# A Nanobody Against a DUF4325 Domain-Containing Protein

A glutamate projects from a helix of the target, a DUF4325 domain-containing protein from Candidatus Nitrosocosmicus sp. SS. Its charge stands out among the alanine, methionine, serine and leucine around it, so a binder meets polar and hydrophobic surface within a turn or two.

Target sequence: MNMSNIPIISIKDSISPHLAIRKSVISFFEKDIIHNPSYQLKIDFSEVKSISHSFANQYLLSKKDVNKEINEINMPSNVAEMISLAQNAIDSPKRTEPIADQEIPTEELKQS

Starting nanobody (VHH) sequence: QVQLQESGGGLVQAGGSLRLSCAASGRSVNSMGMGWYRQAPGKERELVATILTSGYLFYADSVRGRFTIARDNAKNTVYLQMNSLNPEDTAVYYCNAKVFPSGSIAGEDYWGQGTQVTVSS

Structure prediction before any mutation:
């Protein structure tokens, strides 16, 4: 109908209260996110009890790859902590030693 | 609301040890994600170690096996024990606390002023 009618998807109901493995993230995005007709979605983290680092990492990678505006709601503090930790790992690319002047034009080109 | 004060930095020879302290006020350290970051001149700040409220521990690959993060709830203080130091560990070390209000994905970051660690060869 309009933008105020954004679908809400329960991640606990779709997966589990215990968010443990990468494969469940991939399945969740295929089944519940990618094929949803709405561009804007809310993912409801109510009643999630635990989350692994591997799940959080894959969740963020999968979220980055979809062409949708995803907003998380009702996120428990322990889940938010793990998501924040995983986001830091994604935002902190490994430093590479500068290759002496033969192979890499500038470091700015590699940073994008 | 949360204030963090680092201490324990200084000059140390390679192979030596140093313990950093981060005294927190305003909130209990066991109710926040506590971490240590470091920044060397000309480089981006990087996460060194963190302990989440759950007790989950993370260490950067470059420090794993040499550094240990720990909480002392009675003193409301977090420590970073640094062993087998090498010159690449030279940096300003910052204490960080992350607080996530219930129901919110937006967290609040609190930072200390930093403490210099210099490792000479």
């Amino acid at each position: 109908m309009n933008m105020s009618n954004i679908p809400i998807i329960s991640i606990k109901d779709s997966i589990s209260p215990h968010l443990a493995i990468r494969k469940s993230v991939i399945s969740f995005f295929e089944k519940d996110i990618i094929h949803n007709p709405s561009y804007q979605l809310k993912i409801d983290f109510s009643e999630v009890k635990s989350i692994s680092h591997s799940f959080a990492n894959q969740y963020l990678l999968s979220k980055k790859d979809v062409n949708k505006e995803i907003n998380e709601i009702n996120m428990p503090s322990n889940v938010a902590e793990m998501i924040s930790l995983a986001q830091n790992a994604i935002d902190s690319p490994k430093r590479t030693e500068p290759i002496a002047d033969q192979e890499i034009p500038t470091e700015e080109l590699k940073q994008s | 609301q949360v204030q963090l004060q680092e201490s324990g930095g200084g000059l140390v020879q390679a192979g030596g040890s140093l313990r950093l302290s981060c005294a927190a006020s305003g909130r209990s350290v066991n109710s926040m994600g506590m971490g240590w970051y470091r920044q060397a001149p000309g480089k981006e700040r990087e996460l060194v170690a963190t302990i989440l409220t759950s007790g989950y521990l993370f260490y950067a690959d470059s420090v794993r096996g040499r550094f240990t993060i720990a909480r002392d709830n009675a003193k409301n203080t977090v420590y970073l024990q640094m062993n087998s130091l090498n010159p690449e560990d030279t940096a300003v070390y910052y204490c960080n606390a992350k607080v996530f209000p219930s129901g919110s994905i937006a967290g609040e970051d609190y930072w200390g002023q930093g403490t210099q660690v210099t490792v000479s060869s």

Residues are numbered sequentially along each chain, without an antibody numbering scheme. All structures and binding outcomes here come from computation, not measurement.

The glutamate is target Glu81. In the starting model, binder Gly33 in CDR1 and Thr53 in CDR2 hydrogen-bond to it. Other CDR2 residues cover target Met82 and Leu85, while CDR3 reaches toward target Met75. Each mutant is compared with the parent sequence, the best design up to that point.

## 1. F58L

Binder Phe58, in CDR2, rests against target Leu85. The binder is changed by F58L, and what follows for predicted binding is severe impairment.

Leu58 still meets target Leu85, but the binder shifts: its Thr50 leaves that residue and its Ile105 reaches target Ala80. The broad aromatic ring probably seats CDR2 in a way that a smaller, branched side chain cannot. Phe58 stays.

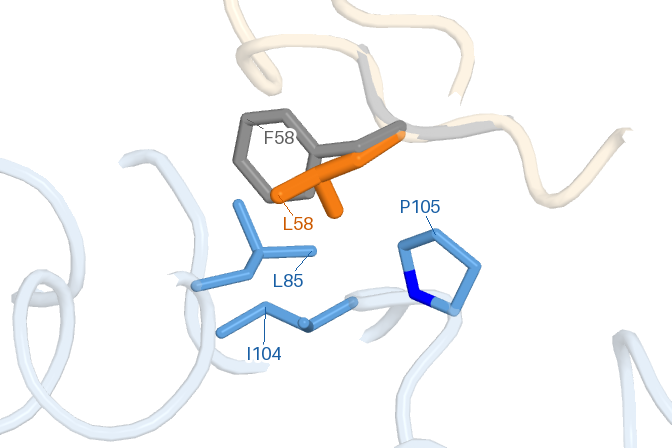
F58L, with the old binder laid onto the new pose, showing the old side chain in gray, the new one in orange, and target Leu85, Ile104 and Pro105 in blue. Only one of the repeated predictions is pictured each time, with dashes for its possible hydrogen bonds; the description keeps to bonds found in a majority of the models.

## 2. L52G

Binder Leu52, in CDR2, lies across target Glu81 and Met82. For the L52G mutant, modelled binding to the target deteriorates sharply.

No reliable bound arrangement emerges, so new contacts cannot be assigned. Glycine presumably uncovers hydrophobic surface on the helix and may also loosen the loop. Leu52 is retained.

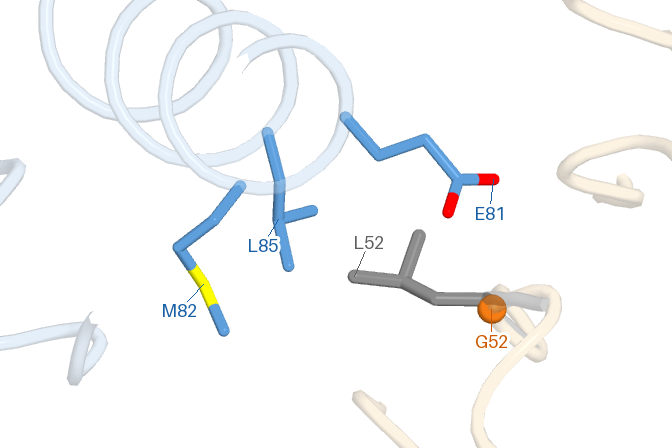
L52G laid onto the earlier pose, with target Glu81, Met82 and Leu85.

## 3. Y56V

Binder Tyr56, also in CDR2, covers target Met82 and Leu85. It would seem that Y56V leaves predicted affinity for the target far lower.

This mutant cannot be placed on the target with confidence either. Valine is hydrophobic, but is probably too short to span the surface that the ring covers. The parent sequence stands.

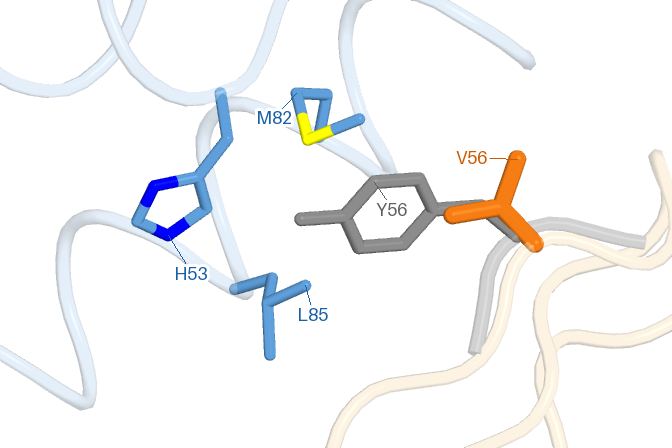
Y56V laid onto the earlier pose, with target His53, Met82 and Leu85.

## 4. G33F and F100H

Binder Gly33 bonds through its backbone to target Glu81, and Phe100 in CDR3 touches target Ser77, Ala80, Glu81 and Ser84. Assuming the binder acquires G33F and F100H, the complex is expected to be much less stable.

In a shifted pose, Phe33 lies against target Glu81, Ser84 and Leu85. His100 touches target Ala80 and Glu81 and hydrogen-bonds to Ser84, while binder Tyr37 bonds to target Asn88. Crowding at position 33 or poorer packing at position 100 could outweigh these gains, but the two effects cannot be separated. Neither substitution is kept.

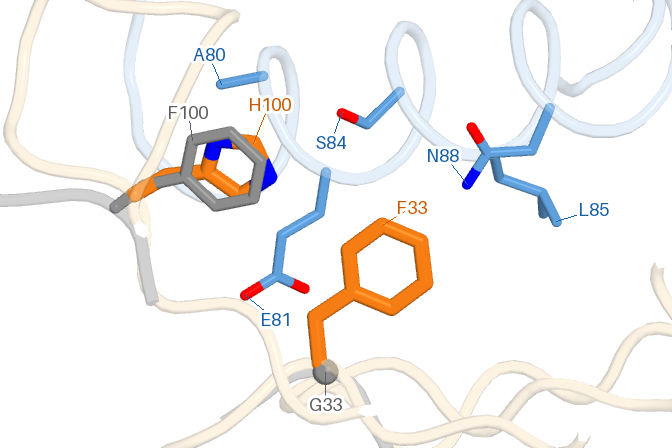
G33F and F100H, with the old binder laid onto the new pose, beside target Ala80, Glu81, Ser84, Leu85 and Asn88.

## 5. I105Y

Binder Ile105, in CDR3, contacts target Met75. Carrying I105Y, the binder is predicted to bind better than the parent sequence.

The pose adjusts, and Tyr105 nestles among target Leu60, Glu72, Met75, Ala80 and Ile83, with a hydrogen bond to Lys63. Tyrosine seems suited to this patch because its ring can cover the hydrophobic residues while its hydroxyl can serve a polar neighbour. I105Y enters the parent sequence.

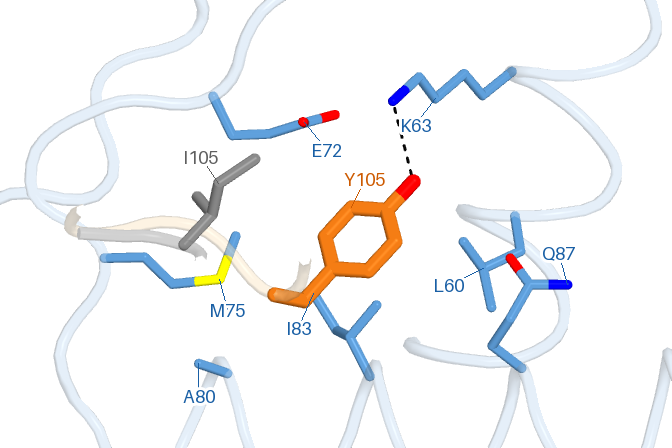
I105Y among target Leu60, Lys63, Glu72, Met75, Ala80 and Ile83.

## 6. T50R

Binder Thr50, in CDR2, sits against target Leu85. For T50R, computed binding to the target is lower.

Arg50 only grazes that leucine, and the binder moves so that its Tyr56 meets target Pro105. A long, charged side chain is probably a poor replacement for a compact one beside a hydrophobic partner. Thr50 remains.

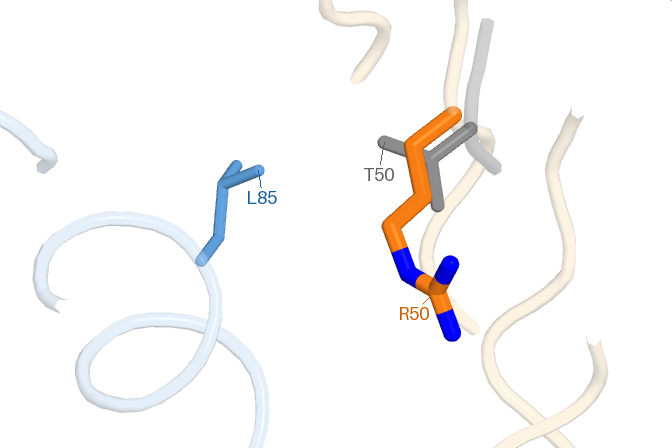
T50R beside target Leu85.

## 7. G103Y

Binder Gly103, in CDR3, makes backbone-to-backbone hydrogen bonds with target Asn74 and Met75. When the binder is changed by G103Y, the predicted result is impaired binding.

Tyr103 leans on both residues but keeps only the bond to Met75. As the pose shifts, binder Tyr105 trades target Glu72 for Ser84. Glycine may allow a closer pairing of the backbones than a bulky residue does, and it is retained.

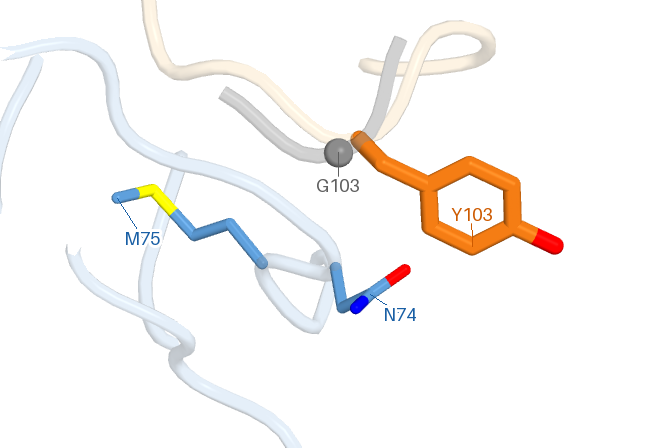
G103Y beside target Asn74 and Met75.

## 8. L57Q and S104A

Binder Leu57, in CDR2, has no persistent target contact, and Ser104 in CDR3 only brushes target Glu72, Met75 and Ala80. For the mutant with L57Q and S104A, binding is expected to deteriorate.

Gln57 likewise finds no partner, and Ala104 lightly touches target Met75 and Ala80. Binder Phe100 gains packing and a backbone hydrogen bond with target Ser77, but Tyr105 loses target Leu60, Lys63 and Ala80. This partial unseating of the tyrosine is the likely cost, although it cannot be traced to either substitution alone. Both are dropped.

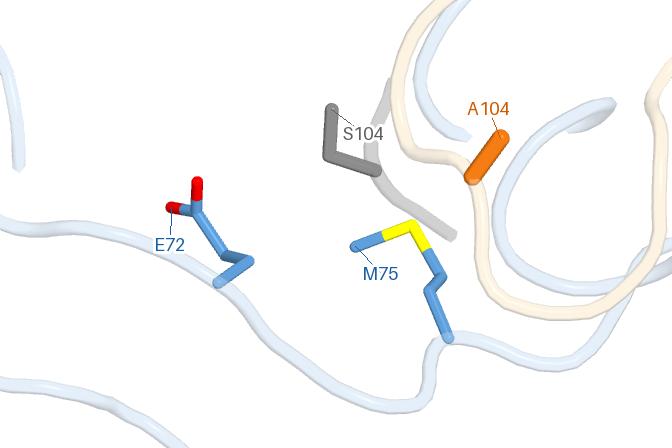
S104A near target Glu72 and Met75.

## 9. T50Y and L57W

In the parent sequence, Thr50 touches target Leu85 and Leu57 has no regular partner. T50Y with L57W would seem to leave modelled affinity much lower.

Tyr50 makes no lasting contact, while Trp57 reaches target Pro105. Binder Leu52 comes away from target Met82, and binder Tyr56 from target Leu85. The added bulk, at one position or both, may displace CDR2 from the helix. The parent sequence is unchanged.

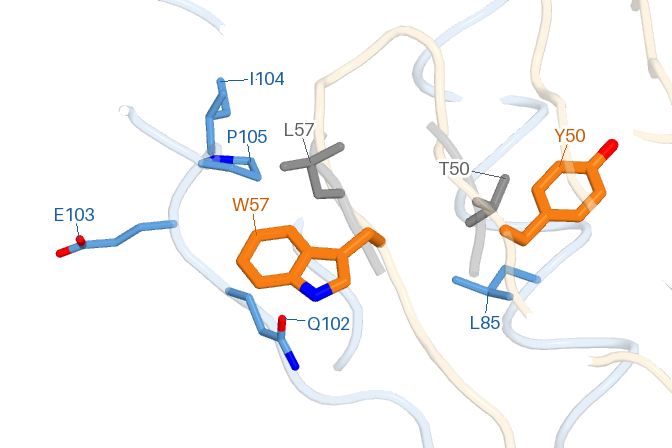
T50Y and L57W with target Leu85 and Gln102 through Pro105.

## 10. K98H

Binder Lys98, in CDR3, makes glancing contact with target Ser84. Should the binder acquire K98H, the complex is predicted to be far less stable.

No dependable pose is found, and the loss of so slight a contact does not explain the result. A rigid imidazole may fit badly where a flexible chain is accommodated. The substitution is discarded.

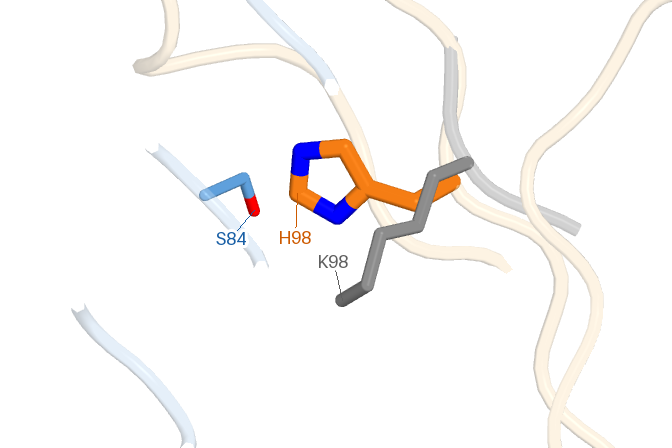
K98H near target Ser84.

## 11. F100W

Binder Phe100 now lies over target Ala80, Glu81 and Ser84. For F100W, predicted binding is lower.

Trp100 touches the same residues from a shifted pose. Binder Tyr37 bonds to target Asn88, Phe58 reaches target Ala89, and the Tyr105 backbone bonds to target Ser84, while Gly33 loses its bond to target Glu81. These mixed changes offer no clear explanation, though the larger indole may fit the helix less comfortably. Phe100 stays.

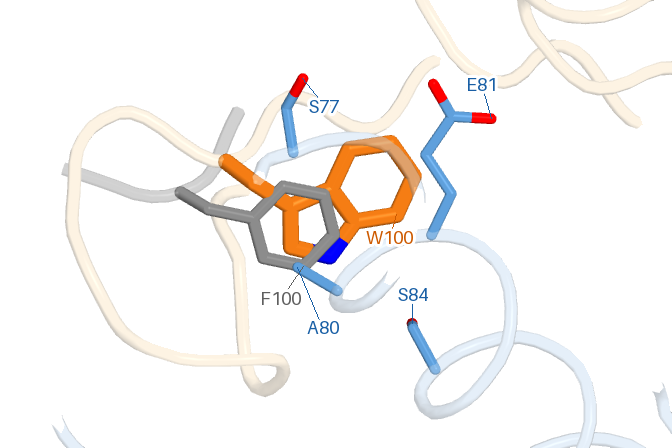
F100W with target Ser77, Ala80, Glu81 and Ser84.

## 12. Y56N

In the current parent sequence, Tyr56 contacts target Met82, Leu85 and Glu103. Carrying Y56N, the binder is impaired in computed binding.

Asn56 merely skims target Met82, and binder Phe58 moves onto that methionine. As with valine, the likely deficit is the broad ring that spans target Met82 and Leu85. Tyr56 is kept.

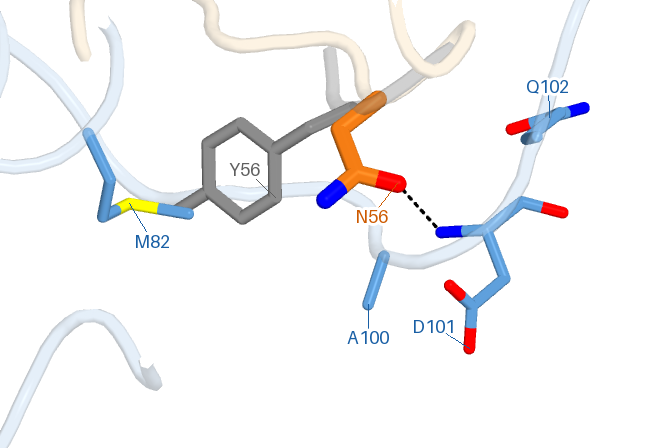
Y56N, with the old binder laid onto the new pose, near target Met82, Ala100, Asp101 and Gln102.

## 13. F100L and S104N

Binder Phe100 covers target Ala80, Glu81 and Ser84, while Ser104 grazes target Glu72, Met75 and Ala80. The binder is changed by F100L and S104N, with essentially no net effect on predicted binding.

Leu100 keeps the same partners, and Asn104 brushes target Ala80. Binder Glu46, Leu47 and Leu52 gain target Pro93, Ala89 and Leu85, respectively, but Gly103 loses its bond to target Met75 and Tyr105 leaves target Glu72. Gains and losses may cancel, and in this pairing position 100 apparently need not be aromatic. Neither substitution is adopted.

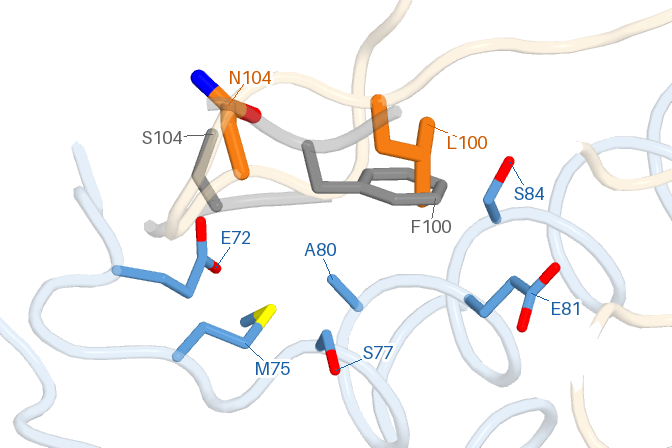
F100L and S104N with target Glu72, Met75, Ser77, Ala80, Glu81 and Ser84.

## 14. K98Q and S102G

In CDR3, binder Lys98 scarcely reaches target Ser84, and Ser102 has no consistent contact. For the mutant with K98Q and S102G, modelled binding improves.

Gln98 hydrogen-bonds to target Ser84, while Gly102 has no partner. In the adjusted pose, framework Tyr37 bonds to target Asn88, and framework Glu46 and Leu47 meet target Pro93 and Ala89. A flexible, neutral amide may suit the serine better than lysine or histidine does, though glycine could also help by relaxing the loop. Both substitutions join the parent sequence.

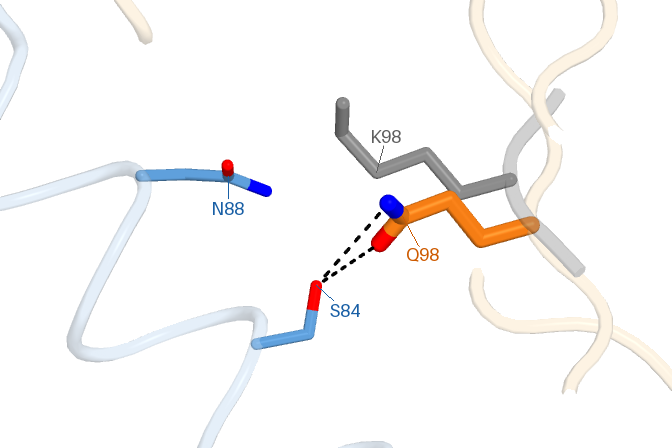
K98Q beside target Ser84 and Asn88.

## 15. T53I and Y56H

Binder Thr53 rests on target Glu81 and bonds to it through both backbone and side chain, while Tyr56 now touches target His53, Met82 and Leu85. It would seem that T53I with Y56H leaves predicted affinity far lower.

Ile53 contacts target Ser77, Asn78 and Glu81 and keeps the backbone bond, but has no hydroxyl for the carboxylate. His56 turns to target Ile99 and bonds to Asp101. Binder Tyr105 gains target Ser84, but Gly33, Tyr37 and Glu46 lose their links to target Glu81, Asn88 and Pro93. The missing hydroxyl, the lost ring packing or both could be responsible. Neither substitution is kept.

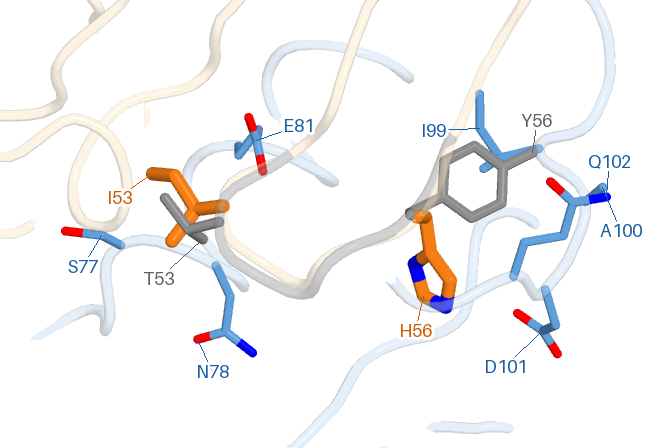
T53I and Y56H, with the old binder laid onto the new pose, near target Ser77, Asn78, Glu81, Ile99 and Asp101.

## 16. G33P

Binder Gly33 makes its backbone hydrogen bond to target Glu81. For G33P, computed binding to the target is higher.

Proline has no amide hydrogen to donate and instead rests against the glutamate. The pose holds, and binder Gln98 gains a hydrogen bond to target Asn88. Compact packing and a stiffer CDR1 plausibly outweigh the lost bond. G33P is carried forward.

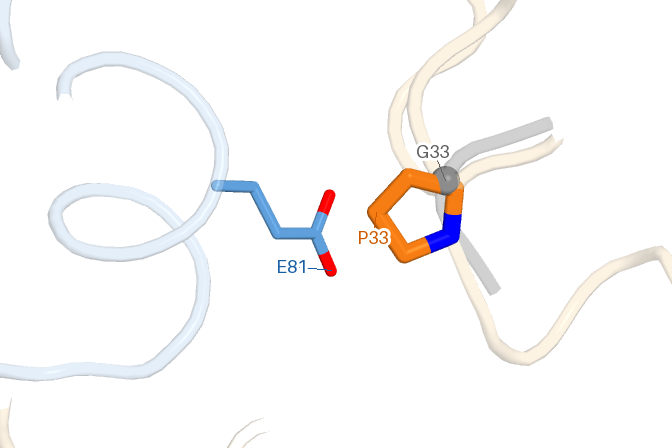
G33P beside target Glu81.

## The resulting design

The best design combines G33P, K98Q, S102G and I105Y. It is predicted to bind far better than the starting nanobody, and its interface is modelled with confidence.

Final sequence: QVQLQESGGGLVQAGGSLRLSCAASGRSVNSMPMGWYRQAPGKERELVATILTSGYLFYADSVRGRFTIARDNAKNTVYLQMNSLNPEDTAVYYCNAQVFPGGSYAGEDYWGQGTQVTVSS

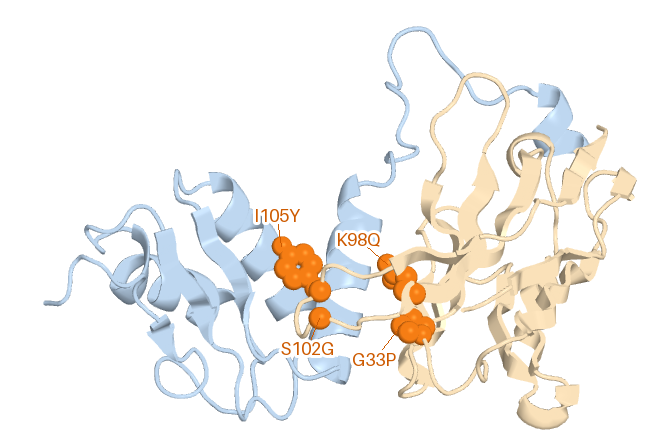
The final complex, with the target in pale blue, the binder in pale orange and side chains that differ from the start as orange spheres.

## What this target wants from a binder

Around target Glu81, the predictions favor a compact proline at binder position 33 and a hydrogen-bonding threonine at 53, although the threonine is replaced only in a double mutant. Over target Met82 and Leu85, they favor a largely hydrophobic CDR2 surface: small Thr50, aliphatic Leu52, and aromatic Tyr56 and Phe58.

In CDR3, they favor tyrosine at 105 for the patch between target Leu60, Lys63, Met75 and Ile83, and glycine at 103 for backbone pairing with target Asn74 and Met75. Glutamine at 98, introduced together with Gly102, supplies an amide for target Ser84 and Asn88. Position 100 suits phenylalanine and may tolerate leucine.

The predictions disfavor smaller side chains at binder positions 52, 56 and 58, bulky ones at 50 and 103, histidine at 98 and tryptophan at 100. They also give no reason to reach for the target's C-terminal stretch, from Ile99 to Pro105, at the expense of close packing on the helix.